Our target is a lipocalin-like domain-containing protein from Flavobacteriaceae.

Here is the target sequence: MKNIKYLFVFLFSVLLSTSCNNDDDNSSDSNDSALIGSWEASDEDEGIEFSIMLTFNSNNSGTLVVESTFDGETETESDNFTWSTSGNKLTIQSSSEPPSILTYSISGNKLTITDEDGDPTILTKV

And here is the starting minibinder: SGELFRQLREIRRQIRRLSGYPARMKLLSVAKIAERYIAEADTDPEARRKAERLMDRMRRQIAKAQ

This is the structural model for those sequences.
Amino acid sequence: MKNIKYLFVFLFSVLLSTSCNNDDDNSSDSNDSALIGSWEASDEDEGIEFSIMLTFNSNNSGTLVVESTFDGETETESDNFTWSTSGNKLTIQSSSEPPSILTYSISGNKLTITDEDGDPTILTKV
Amino acid sequence: SGELFRQLREIRRQIRRLSGYPARMKLLSVAKIAERYIAEADTDPEARRKAERLMDRMRRQIAKAQ
Repeated sequence: MKNIKYLFVFLFSVLLSTSCNNDDDNSSDSNDSALIGSWEASDEDEGIEFSIMLTFNSNNSGTLVVESTFDGETETESDNFTWSTSGNKLTIQSSSEPPSILTYSISGNKLTITDEDGDPTILTKV
Repeated sequence: SGELFRQLREIRRQIRRLSGYPARMKLLSVAKIAERYIAEADTDPEARRKAERLMDRMRRQIAKAQ
């Protein structure tokens, strides 16, 4: 049933699709454009089902939408962030949190991300 | 259900201290489910049991994420 969730509600770049489009020589060289797009995953932990949609926009904004289900009850959370890459590191800065620095890799349509102490999360490009 | 809400507030404080991404957001979404069960716990013993079970599972996930 998890594959019937359509979580990619992306604000059509409306917020920053017109983000001044500064010359690429200042920003795009430092960020991995292969991340741009939407990536989804699902998993289960402790009897709780999770569905994750992670979106990276070309203006370096992004969103995370998480849906959880326990015993038939479903809830969601979302986060807006900015992002950057350096080598195999992906930095995500939430509006209300210190930056998260993740190790990432992309192979085909799979994105693997790992925080410093966590198991990897493998996402598939939508 | 006053005590259950107090327990959930403490769990939320612990979640906010997690550094893992997306682990914090996963647990924040679960906390909303627990809150709904707790809101019914005084009149529905099954909701109370579900709230207690769910909060125990959240504590285990928080411990693994630290």

Every structure and outcome that follows comes from computational prediction, not from measurement.

We begin with R16K/S29D/I33L. On the binder's second helix, S29 hydrogen-bonds to target S68, and I33 lies across target S68, T69 and E73 through E75; R16, on the first helix, only grazes target E97. When assessed, this mutant is predicted to perform like the parent sequence, which we keep unless a mutant improves on it. D29 adds hydrogen bonds to the target backbone but sits near negatively charged target E75, so gain and cost may cancel.

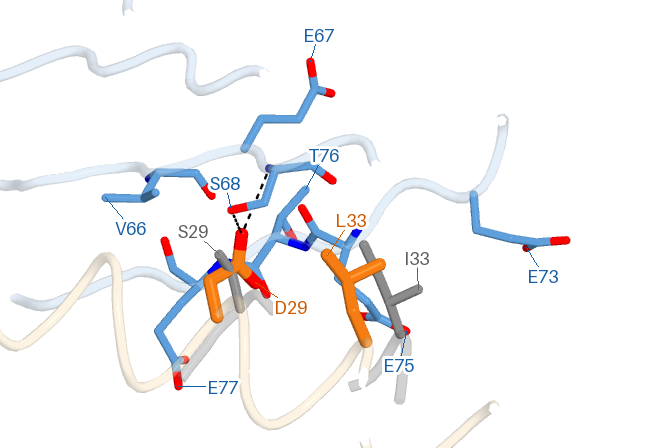
S29D/I33L near target S68, E73, E75 and E77, with old side chains gray, new ones orange and target residues blue. In every panel, a dashed line is a polar contact in that particular model; a bond that most other predictions lack is treated as absent in the text.

Now take G20R/L28F/K50R. The binder's loop residue G20 brushes target D115, L28 rests against target E77, and K50, on the third helix, pairs with target D71. In silico, these substitutions should lower affinity. Yet R20 makes salt bridges to target D115 and D119, and the other two keep their partners. The contacts don't explain the loss.

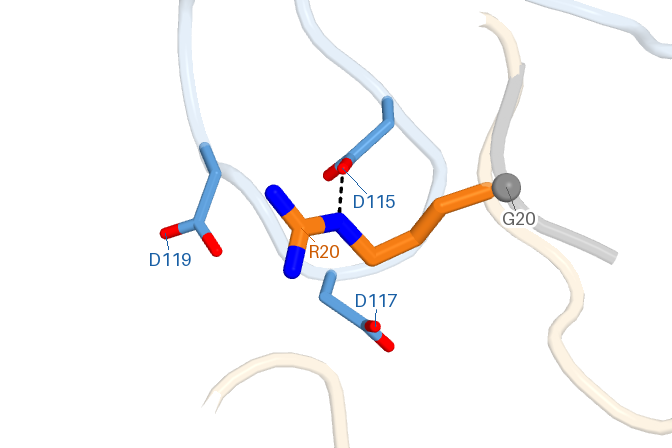
G20R beside target D115, D117 and D119.

In R24A/L28F/I33S, we replace an arginine that forms a salt bridge with target E97, along with the leucine and isoleucine lying against the target's strands. Should this set be adopted, the target is expected to be held more weakly. A24 loses its partner, S33 hardly reaches the target, and the binder shifts. Both weaker mutants so far contain L28F, which makes the bulky ring a suspect, though it is not isolated.

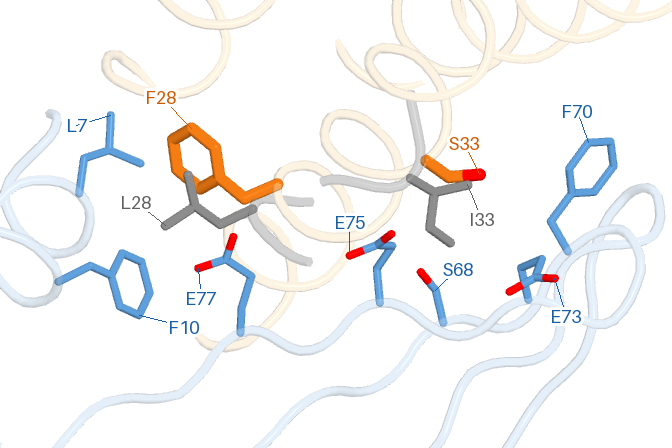
L28F/I33S with target F70, E73, E75 and E77.

Consider Y21R/R24F/R36F. Binder Y21 nestles against target L64, I92 and L102 and hydrogen-bonds to target D79, while the two arginines pair with target E97, E73 and E75. This variant is predicted to bind far worse. The pose moves, R21 and F24 meet target V9 and L11 instead, and F36 merely leans on target E73. Giving up a hydrophobic anchor and several salt bridges together is probably too much.

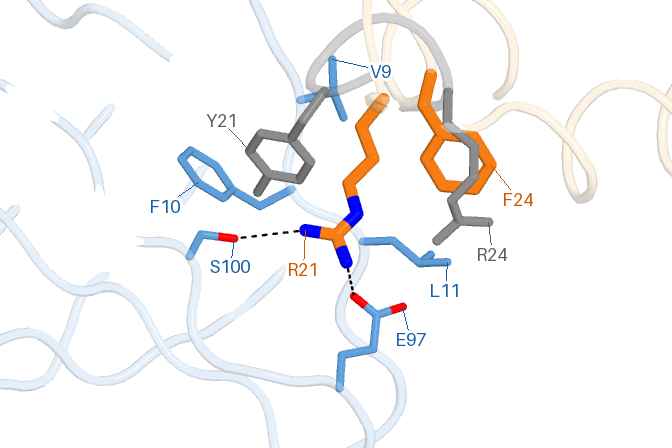
Y21R/R24F, with the old binder laid onto the new pose, near target V9, L11 and E97.

R24Y/S29R/R53V changes the partner of target E97, the serine bonded to target S68, and an arginine that skims target F70 and D71. Swapped into the parent sequence, it severely impairs predicted binding. The binder cannot be placed reliably, so we have no new contacts to read. One guess is that arginine is too large for the serine's spot.

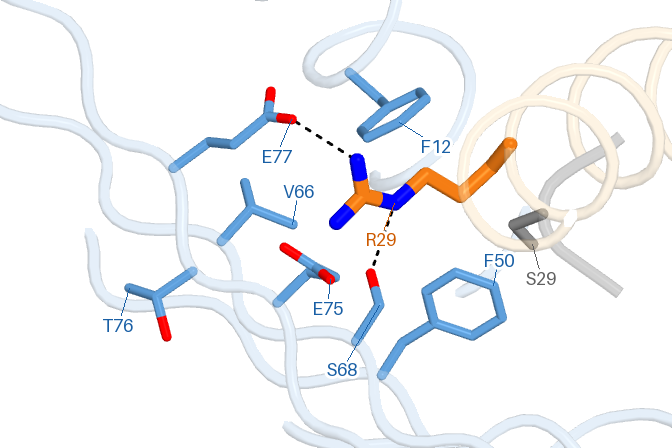
S29R among target V66, S68, E75 and E77.

Next is Q61R, on the third helix, where the glutamine touches target D45 and E46 and hydrogen-bonds to the backbone of D45. Carrying it, the binder is expected to attach about as firmly as before. R61 forms a salt bridge with target D45, apparently trading one polar interaction for another of similar worth.

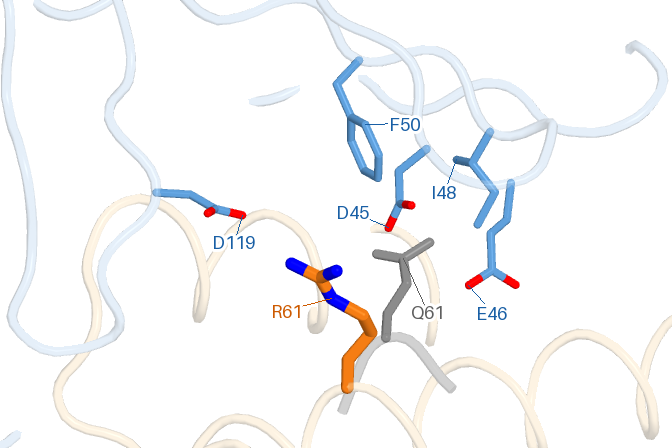
Q61R beside target D45 and E46.

With R24T/I33S/R36K, we revisit the bridge to target E97, the isoleucine spanning the target's strands, and the arginine holding target E73 and E75. On assessment, the modelled binder performs much like the parent sequence. K36 keeps both salt bridges, while T24 and S33 make little contact. So R24 and I33 look dispensable in this setting, which adds to our suspicion of L28F.

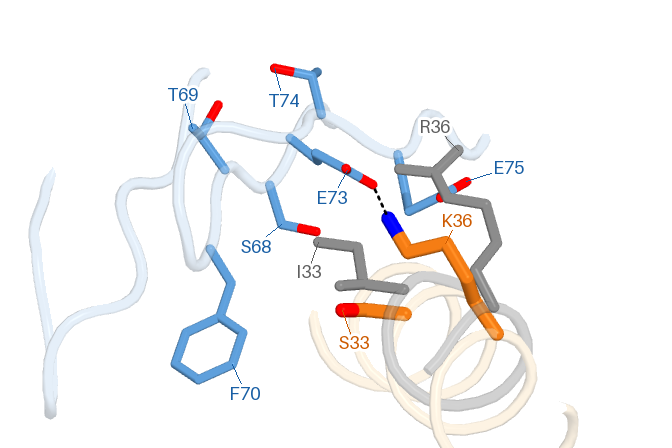
I33S/R36K with target F70, E73 and E75.

Now R16E/K50E/L54I. Binder R16 lies near target E97, K50 pairs with target D71, and L54 sits against target I48 and F70. In silico, this combination should lower affinity sharply. Each new glutamate faces an acidic target residue, and I54 no longer reaches target I48. Charge repulsion is a plausible cause, although we can't separate the three substitutions.

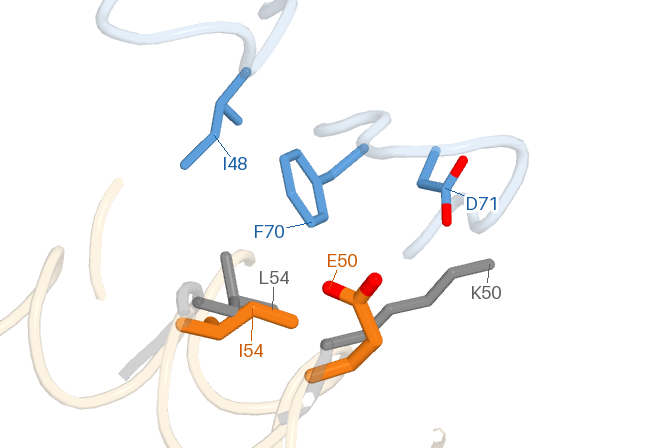
K50E/L54I near target I48, F70 and D71.

K26R/R53K/L54I looks conservative on paper. Binder K26 lies along target F50, I52 and V66 and ends in a salt bridge to target D43; R53 and L54 are both near target F70. Should we adopt these substitutions, the prediction is a much weaker hold on the target. R26 keeps the hydrophobic contacts but loses the bridge, and I54 again lets go of target I48. Either might contribute.

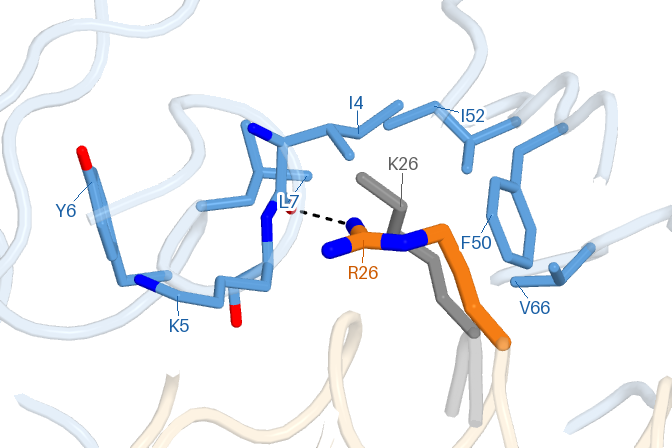
K26R with target I4, F50, I52 and V66.

What about K26R alone, replacing just that partner of target D43? This variant also binds far worse in the prediction, so the one substitution could account for the previous result. Here R26 keeps the bridge but loses target I52, and other contacts along the binder's helix slip. Perhaps arginine's broad, flat head fits this site poorly, despite having the same charge as lysine.

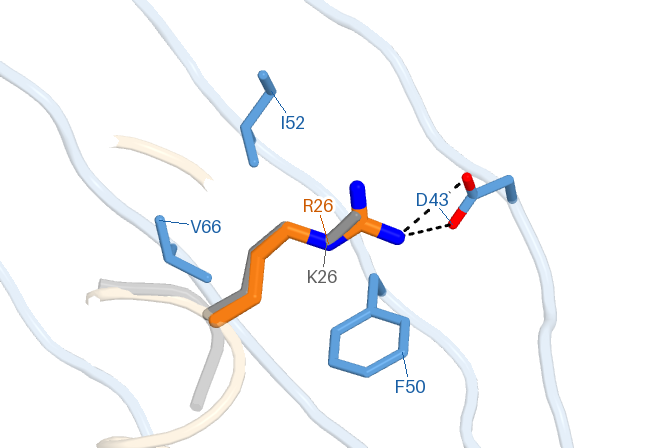
K26R with target D43, F50, I52 and V66.

We turn to G20E/V30L/Y37R. Binder G20 is close to target D115, V30 fits against target I48 and F50, and Y37 covers target F70 and E73. Placed in the parent sequence, the change impairs computed binding. The pose shifts, L30 loses target F50, and R37 gives up target F70 while gaining a bridge to E73. Poorer packing on those two aromatic rings may be responsible, as may the lost bridge from binder K26 to target D43.

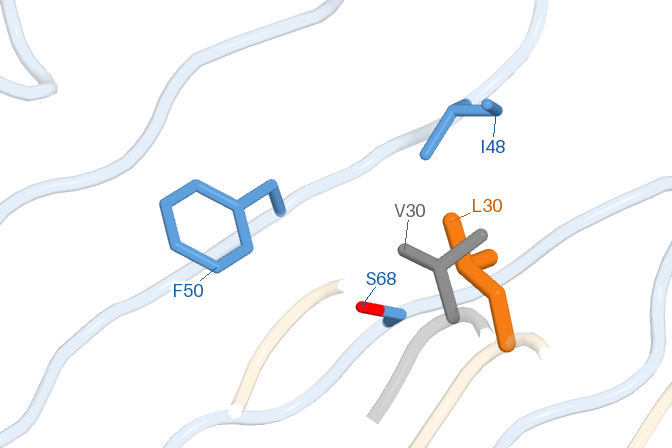
V30L beside target I48, F50 and S68.

I33K puts a positive charge where the isoleucine spans target S68, T69 and E73 through E75. Carrying it, the binder is predicted to attach far less firmly. K33 does form salt bridges with target E73 and E75, but binder R36 loses its own bridge to E73 and its hydrogen bond to target T74. Since serine can be tolerated here, lost packing alone is an unlikely cause; the lysine may compete with its neighbor.

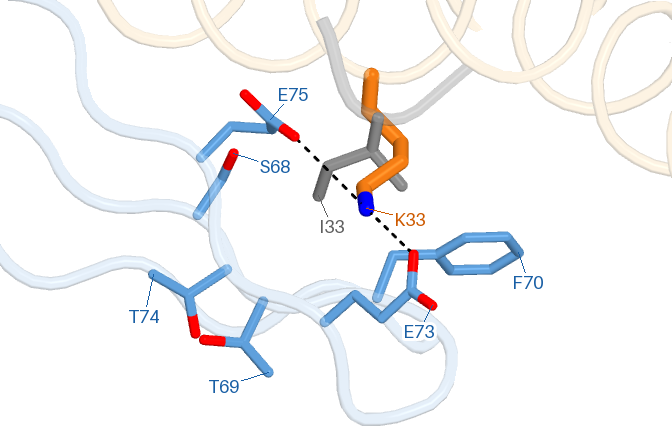
I33K among target S68, E73, T74 and E75.

L54V shortens the leucine that rests on target I48 and F70. When we assess it, predicted performance is about level with the parent sequence. V54 retains only target F70, just as isoleucine did. That suggests the contact with target I48 is expendable at this position, and points toward the charge reversals in R16E/K50E/L54I.

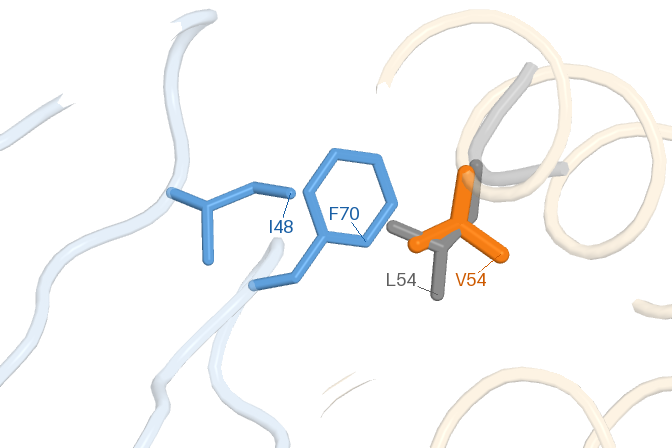
L54V against target I48 and F70.

S19A/P22L/A23K sits where the binder's loop enters its second helix. S19 grazes target S100, P22 touches target L64, and A23 has no lasting partner. In silico, these substitutions should raise affinity, and this mutant becomes the parent sequence. L22 stays on target L64, the backbones of L22 and K23 hydrogen-bond to target D115, and K23 pairs with target D119. Proline has no amide hydrogen to donate, so replacing it plausibly lets the helix's first turn engage the aspartate, though the credit belongs to the three together.

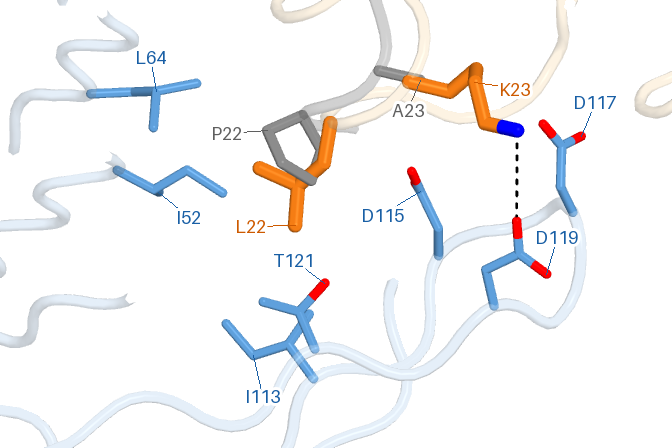
P22L/A23K near target L64, D115 and D119.

On this new background, S29A removes a hydroxyl that hydrogen-bonds to target S68. Should it be adopted, we expect the target to be held about equally tightly. A29 tucks against target T76 and E77, so modest size may matter more here than the hydrogen bond.

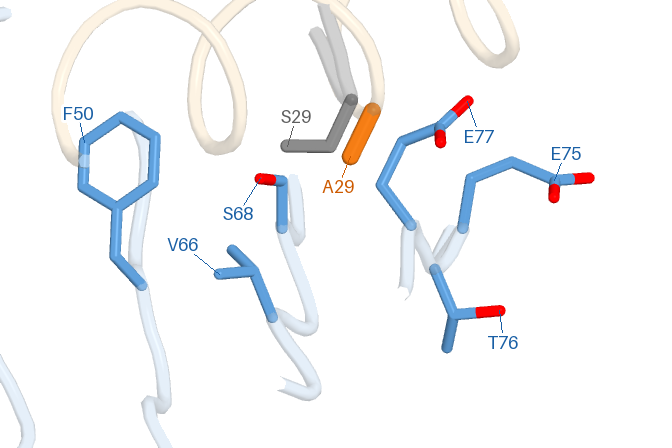
S29A with target S68, T76 and E77.

M25K replaces a methionine lying over target L64, E77 and S78. The variant is predicted to bind about as well. K25 still touches target L64 and E77 and adds a bridge to target E97. Its long carbon chain probably stands in for methionine, with little net gain from the charge.

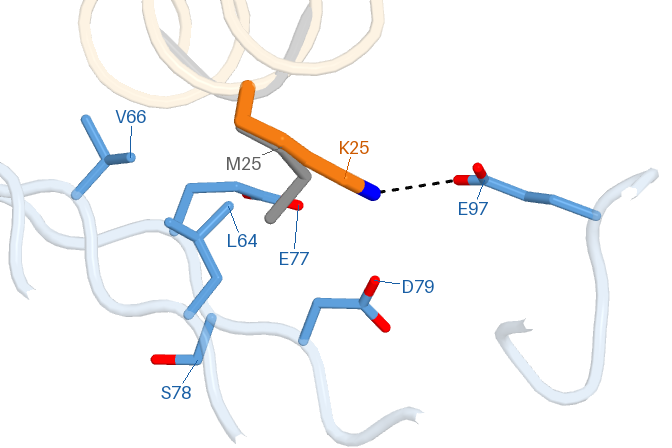
M25K among target L64, E77, D79 and E97.

M25A/K26L/Y37F alters that same methionine, the lysine paired with target D43, and the tyrosine on target F70 and E73. Swapped into the parent sequence, it leaves modelled binding essentially unchanged. A25 meets target V66, L26 contacts target F50, I52 and V66, and F37 keeps the tyrosine's partners. Hydrophobic packing may make up for the missing bridge, which fits the idea that arginine's trouble at position 26 is shape.

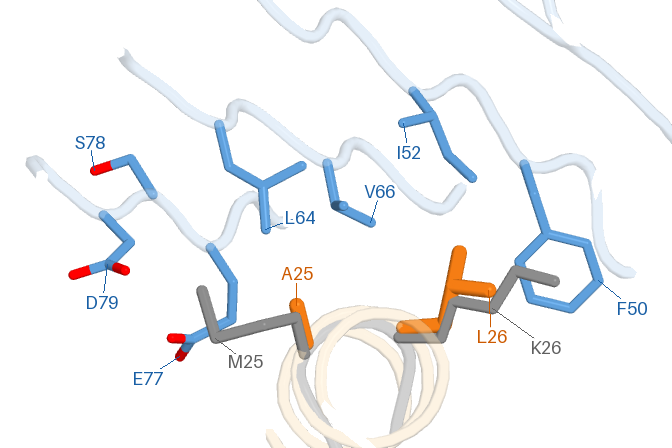
M25A/K26L with target F50, I52, L64 and V66.

Now R57Y, on the third helix, where the arginine forms salt bridges with target D45 and E46. Carrying it, the binder is predicted to attach more firmly, so we keep it. Y57 hydrogen-bonds to target D45 and lies against target D45, E46 and I48. The ring probably suits this border between acidic and hydrophobic surface better than a flexible charged chain does.

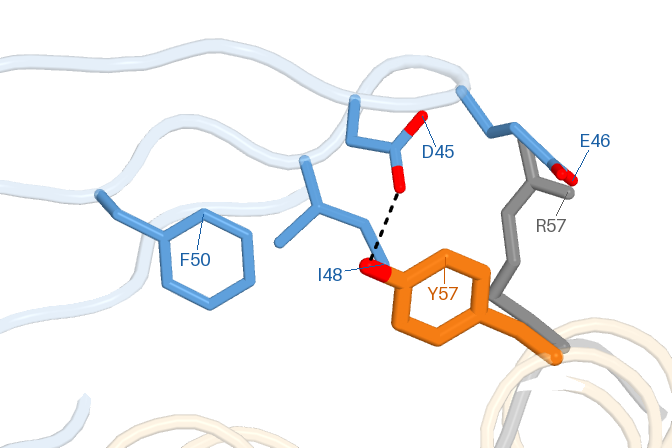
R57Y beside target D45, E46 and I48.

The best design overall therefore carries S19A/P22L/A23K/R57Y, and it is predicted to bind far better than the starting minibinder.

Here is its sequence: SGELFRQLREIRRQIRRLAGYLKRMKLLSVAKIAERYIAEADTDPEARRKAERLMDYMRRQIAKAQ

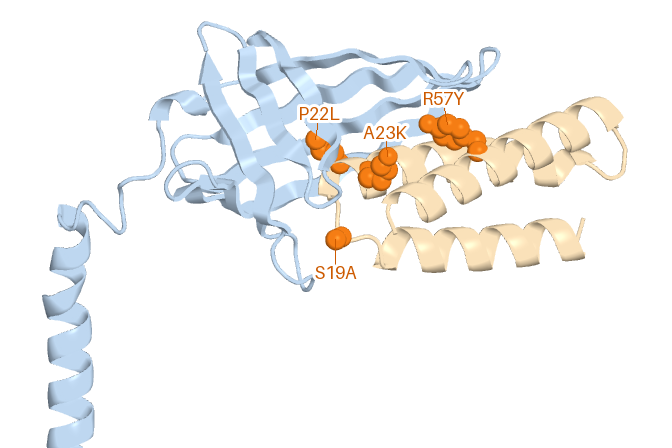
The whole final complex, with the target pale blue, the binder pale orange and side chains that differ from the start as orange spheres.

So what does this target want? The predictions favor a helix laid along its strands, with hydrophobic contacts bordered by positive charges. On the binder, that means tyrosine at 21 for target L64 and I92, valine at 30 for target I48 and F50, and an aromatic ring at 37 for target F70. Basic residues at 32, 36 and 50 meet target E77, E75, E73 and D71. The predicted gains come with alanine, leucine and lysine together at 19, 22 and 23, where the backbone engages target D115, and with tyrosine at 57. Position 26 suits lysine or, in the combination tried, leucine, while 24, 25, 54 and 61 allow some variety.

The predictions argue most clearly against arginine at 26 and lysine at 33. Less certainly, because these came with other substitutions, they disfavor bulky side chains at 28 and 29 and glutamates at 16 and 50. Even on so acidic a target, an extra salt bridge is no guarantee of better predicted binding.